The target is the cell shape determination protein CcmA from a Marinimicrobia bacterium.

Target sequence: MNKKVQENITTLHKDISFNGKLVASEKIIISGQMEGSLHTSQDLIIEKSGNVKADIKSSNLSLSGVLIGNVDSNGVVTITKSGRMIGDIKSENIIIHAGAQYKGTILTKASERKEKSPKKESRLKTKR

Starting minibinder: GISREEAKELIEKLFKALFGDGEPSVEDIQELEIEDDEISVYVKTKNGREFLFIFNKKNLKIQ

Predicted structure:
């Protein structure tokens, strides 16, 4: 008989405006206003109604609302069709859907498995 | 600055907004520090959920 797995989720509902630091060890869903610093060891979801002005550290990030700030992700950052972001992203992978708006610098975290030839580094930055 | 009574009222409002009538509650507070108007609260529930909230009285609005 398998152990029962319970996932805990913290939701900042759309009626909440929080300015400060939040550190959690579970998934966070943002539907309201968040400003300051937001850290979780799990996934972060910013819903369409969410408006975040914060530095973020998380596993995966799914952005459907507004984010102004820097992201340090240990997984995949996805900016969905409705997502809008200004700031720098550090992550392993980034997916930007058609319709998303992003302005900033993207730094992919090093992947030892993917490096074939280092002599074309500037291609990554000069791809227009 | 704010009193410990006022801080606990703000924390109770925050917990109800985020977690409803469940856990965590004010009984799960492990450490509460107040410096001028800044509240730092560390919470650990019986099932091991941990949170750190640092906020100012003026920076929390619940409508």

All structures and binding effects described here were predicted by computer, not measured in a laboratory.

## Round 1: L18I

L18, in the binder's first helix, rested against target L12. With L18I, the design was predicted to bind better and became the reference, the best design so far. Isoleucine kept the same partner, so its earlier branching may simply have fitted this hydrophobic spot more snugly.

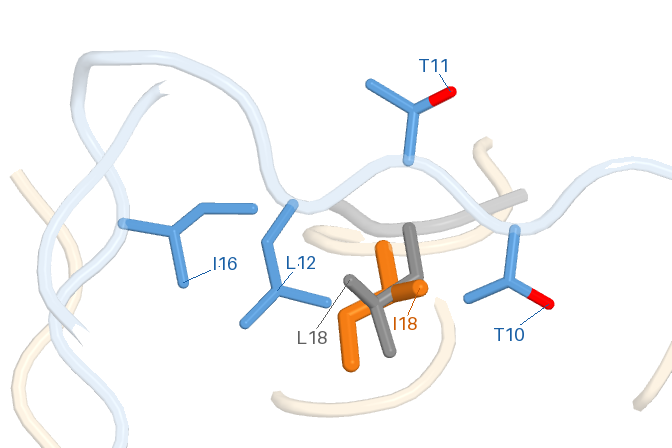
Binder L18I, with the old side chain in gray, the new one in orange, and target T10, T11, L12 and I16 in blue. Here and below, any dashes link polar atoms that lie close in one sampled model; the text follows the consensus of the predictions, so the two can differ.

## Round 2: Q63N

Q63N shortened the binder's last residue, which only grazed target D15. Predicted binding was essentially unchanged, and the reference stayed. Asparagine brushed D15 just as lightly, suggesting that neither amide contributed much.

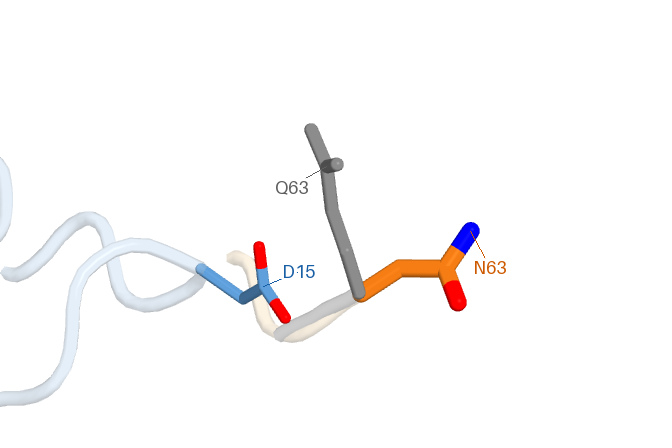
Q63N near target D15, with the old binder superimposed on the new pose.

## Round 3: E50T, F51R, F53Y

These mutations all lay in binder strand 3. E50 had skimmed target V23, A24 and S25, F51 had packed against target A24 and E26, and F53 against target F18 and L22. The variant was predicted to bind far more weakly and was dropped. It could not be placed reliably on the target. Adding charge and polarity at two packing positions was a plausible cause, though this round could not separate the mutations.

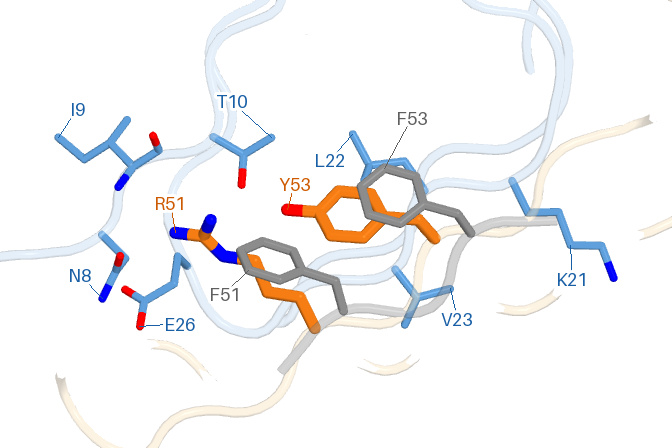
F51R and F53Y, with target residues including T10, L22 and E26.

## Round 4: F51K

F51K alone replaced the ring lying against target A24 and E26. It was predicted to diminish binding sharply, so F51 stayed. No dependable bound arrangement emerged. Lysine might seem a natural partner for a glutamate, but its flexible, charged chain probably could not replace a broad nonpolar surface.

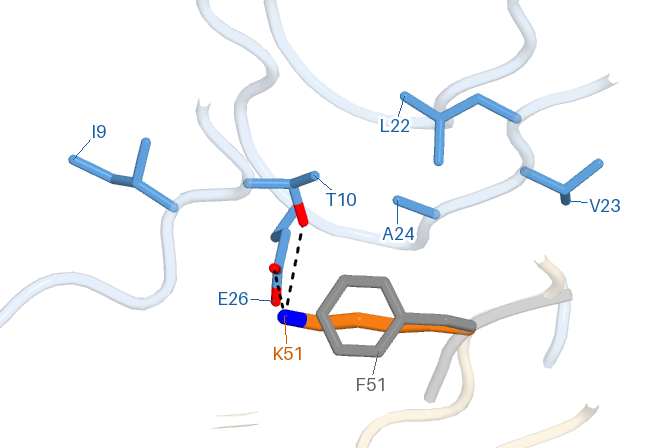
F51K, with target residues including T10, A24 and E26.

## Round 5: R49G, F51L, I54W

In strand 3, R49 had touched target N8 and formed a salt bridge with target E26, while F51 covered target A24 and E26. I54 had met target K21 through both packing and a backbone hydrogen bond. The combination was predicted to bind far worse and was not kept.

G49 made only glancing contacts, L51 reached target T10, A24 and E26, and W54 added target V23 and R123 to its hold on K21. The extra contacts apparently did not make up for losing the salt bridge or the ring at position 51.

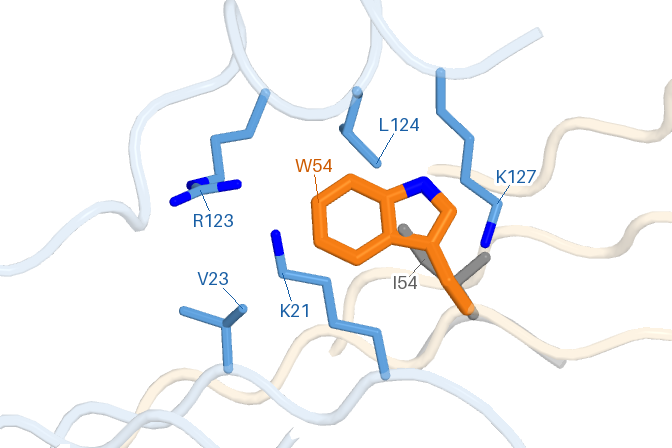
I54W with target K21, V23 and R123, the old binder overlaid on the new pose.

## Round 6: G20P, D36G, N47R

Of these binder loop residues, G20 and D36 had no consistent target contact, and N47 only brushed target N8. Together the mutations were predicted to boost binding, and all three entered the reference. R47 hydrogen-bonded to target N8, plausibly thanks to its longer reach. However, proline and glycine alter loop flexibility, so either could also have helped.

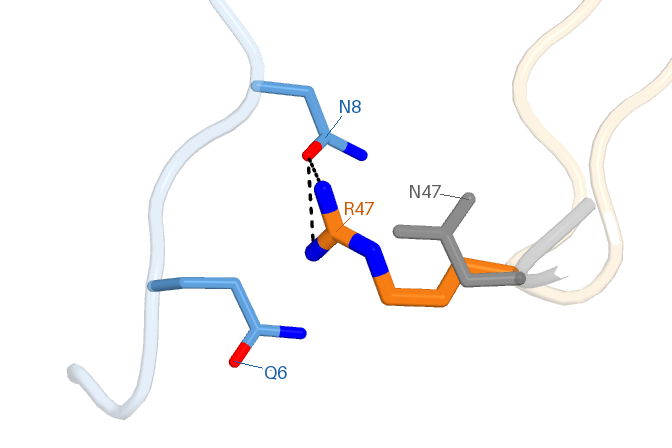
N47R beside target Q6 and N8.

## Round 7: I18L, I54W, N59H

Binder I18 had contacted target L12, I54 had paired with target K21, and loop residue N59 had leaned on target N19. This set was predicted to bind much more weakly and was discarded. All three positions kept their partners, while L18 gained target I16 and F51 gained target T10, so the contacts did not explain the drop. Undoing round 1 may have contributed.

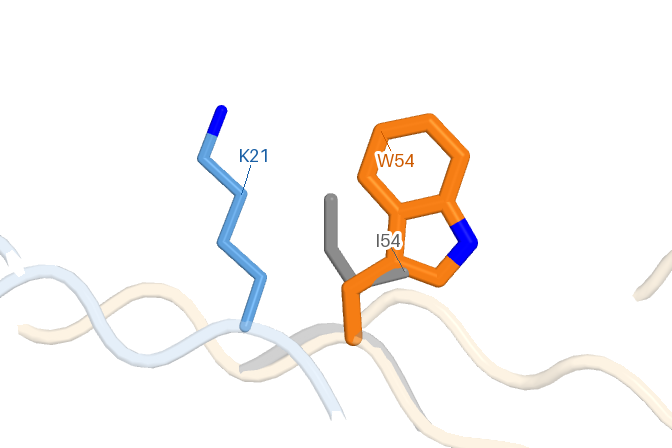
I54W next to target K21.

## Round 8: F51N

F51N put a small amide where the ring had met target A24 and E26. The design was predicted to bind far worse, leaving the reference unchanged. N51 hydrogen-bonded to target T10. Elsewhere, binder R49 and E50 gained hydrogen bonds to the backbone of target I9 and S25, respectively, and I18 touched target T11. Hydrogen bonds must compete with water, and these probably could not repay the lost aromatic packing.

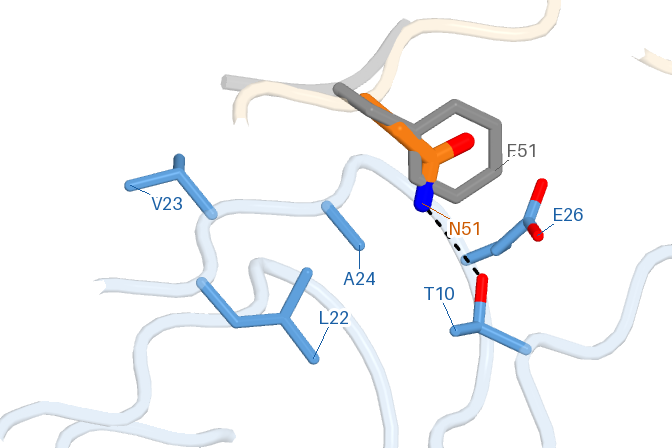
F51N amid target T10, L22, V23, A24 and E26.

## Round 9: F53Y

F53Y added a hydroxyl to the strand 3 ring seated on target F18 and L22. This was predicted to diminish binding greatly and was not carried forward. With no trustworthy placement of the binder, the reason was uncertain, but the hydrophobic site may have lacked room or a hydrogen-bond partner for the hydroxyl.

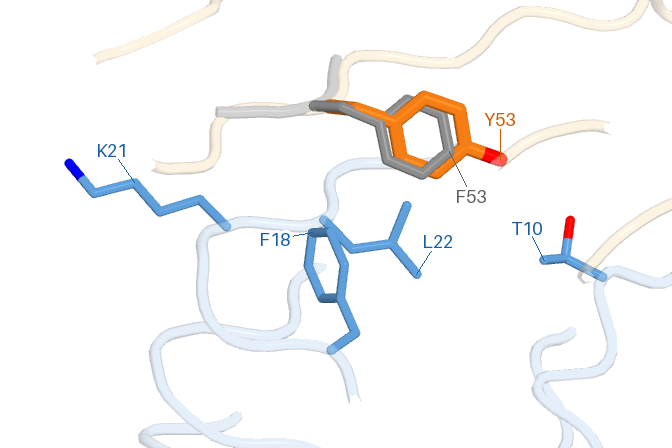
F53Y with target T10, F18, K21 and L22.

## Round 10: R49H, I54V, N59L

Binder R49 had engaged target N8 and E26, I54 target K21, and N59 target N19. The triple mutant was predicted to bind far more weakly and was set aside. Its position on the target was unresolved. Histidine, shorter and mostly neutral, would probably not sustain arginine's salt bridge, but the other mutations could have mattered too.

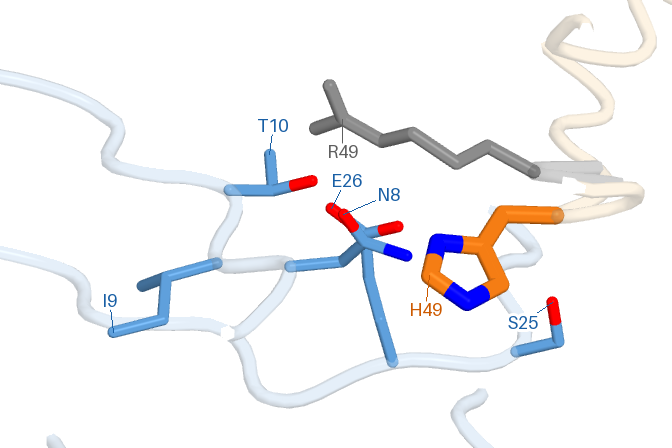
R49H near target N8 and E26, with the variant superimposed on the earlier design's pose.

## Round 11: F19Y, R49N, L52D

Binder loop residue F19 had rested on target T10, and R49 had bridged to target E26. L52, in strand 3, had packed against target V23 and hydrogen-bonded to its backbone. This variant was predicted to bind much worse and was rejected. It gave no reliable complex. Possible causes included removing the positive charge opposite target E26 and placing a carboxylate against nonpolar V23.

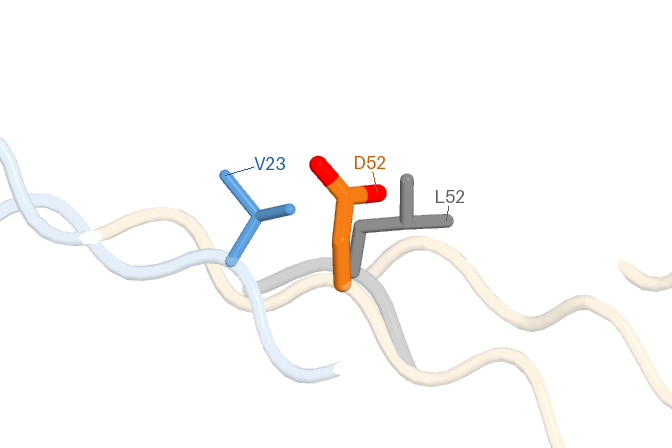
L52D beside target V23, with the variant overlaid on the earlier design's pose.

## Round 12: E50K, F53S, Q63R

E50 had lightly touched target V23 through S25, F53 had sat on target F18 and L22, and Q63 lay against target D15. The mutations were predicted to diminish binding severely, and none was kept.

K50, S53, R63 and the unchanged N59 hydrogen-bonded to the backbone of target S25, K21, D15 and N19, respectively. However, F51 shifted from target A24 and E26 to L22, and R47 lost its bond to target N8. Removing the F53 ring was a likely cost, although it was not tested alone here.

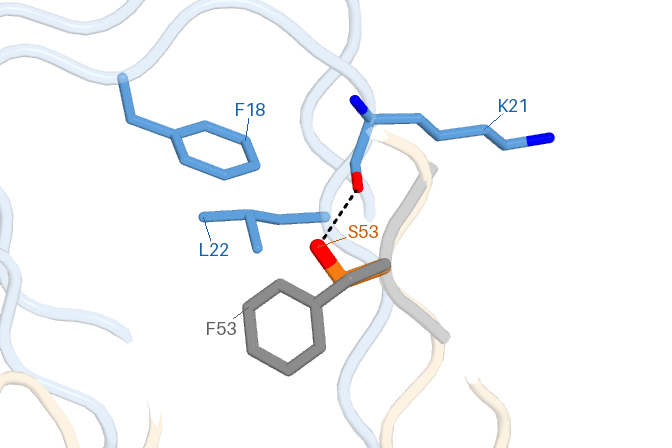
F53S with target F18, K21 and L22.

## Round 13: N59Y

N59Y enlarged the binder loop residue that leaned on target N19. The design was predicted to bind more tightly and became the reference. Y59 packed against target F18 and made a backbone hydrogen bond with target N19, although binder A17 lost contact with target I16. The ring probably extended the nonpolar cluster of binder L14, F53 and F55 around target F18.

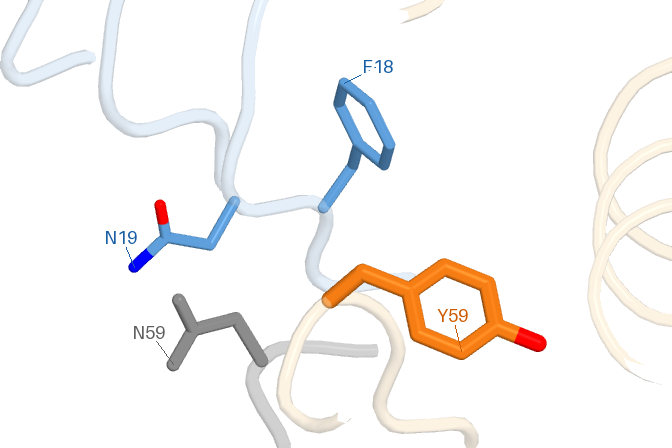
N59Y beside target F18 and N19.

## Round 14: F55I

F55, in binder strand 3, lay against target F18. The F55I variant was predicted to bind far worse and was dropped. Isoleucine still touched that residue, so a lost partner was not the explanation. A smaller, branched side chain may have covered the target's ring less well.

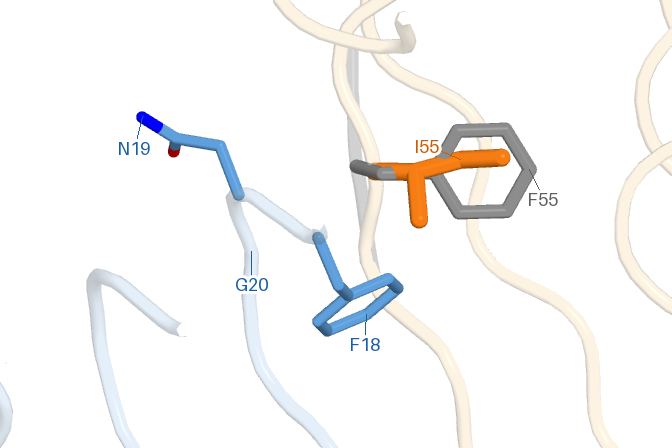
F55I with target F18, N19 and G20.

## Round 15: F55L

F55L changed the same contact with target F18 to leucine. This design was predicted to bind much more weakly, so F55 remained. Again the contact survived. Since both aliphatic isomers fared poorly, the position seemed to need phenylalanine's size or flat face, beyond hydrophobicity alone.

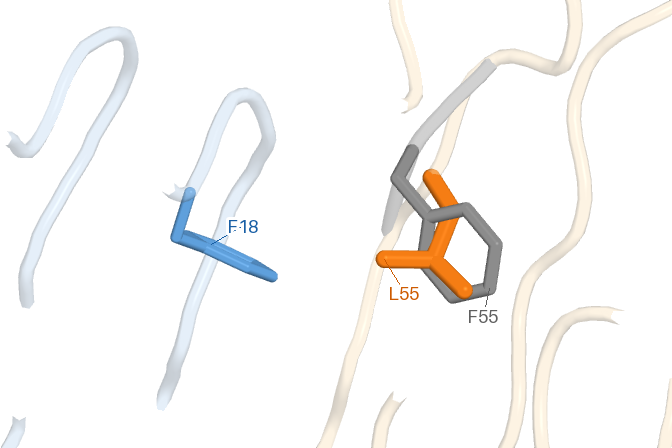
F55L against target F18, with the old binder superimposed on the new pose.

## Round 16: F19T, R49L, K61N

Binder F19 had touched target T10, R49 had held target N8 and E26, and K61, in strand 4, had shared a backbone hydrogen bond with target S17. The set was predicted to diminish binding heavily and was not adopted. No convincing bound structure was found. Leucine cannot form a salt bridge and threonine offers less surface than phenylalanine, so either change might have contributed.

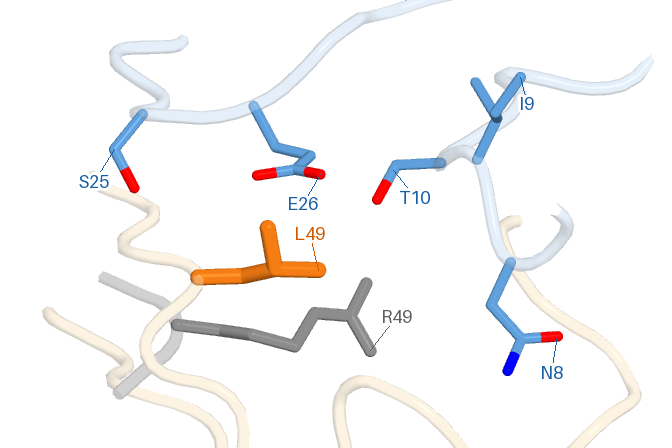
R49L with target N8, I9, T10, S25 and E26.

## Round 17: Y59W

Y59W replaced the tyrosine that lay on target F18 and bonded to the backbone of target N19. The variant was predicted to bind worse, and Y59 was retained. W59 rested on target N19 and lost both earlier interactions, suggesting that the larger ring did not fit where tyrosine had.

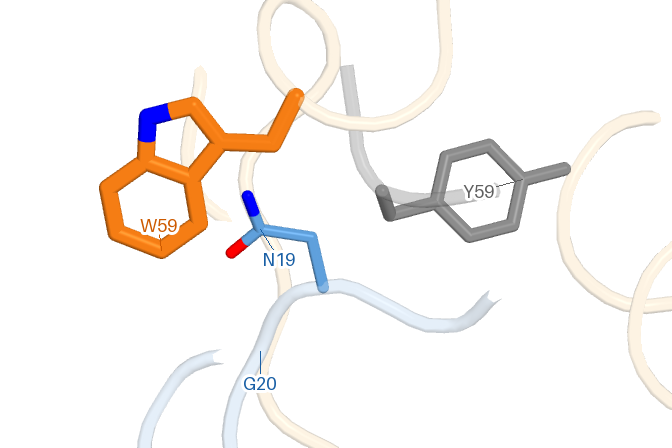
Y59W near target N19 and G20, with the old binder overlaid on the new pose.

## The final design and what the target wants

The best design came from round 13 and carried L18I, G20P, D36G, N47R and N59Y. It was predicted to bind far more tightly than the starting minibinder, with a confidently modelled interface.

Final sequence: GISREEAKELIEKLFKAIFPDGEPSVEDIQELEIEGDEISVYVKTKRGREFLFIFNKKYLKIQ

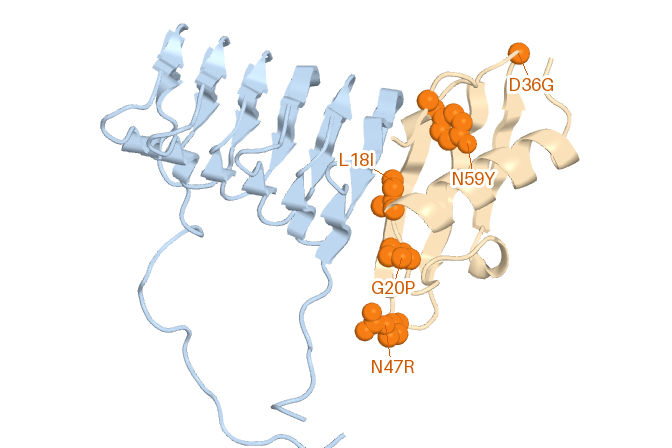
The final complex, with the target pale blue, the binder pale orange, and side chains that differ from the start as orange spheres.

The predictions favored a binder that pairs with the target's backbone, here through binder L52, I54, Y59, K61 and Q63 opposite target V23, K21, N19, S17 and D15. They also favored phenylalanine at binder position 51 against target A24 and E26, at 53 against target F18 and L22, and at 55 against target F18. Tyrosine suited position 59 better than asparagine or tryptophan, and isoleucine suited 18 better than leucine.

Arginines at 47 and 49, reaching target N8 and E26, appeared useful, as did nonpolar residues at 19, 52 and 54, but these positions were only changed alongside others. Position 63 accepted either amide.

The clearest things to avoid were polar or charged residues at 51, even an added hydroxyl at 53, and aliphatic replacements at 55. Extra hydrogen bonds did not rescue predicted binding in variants that had lost one of these rings.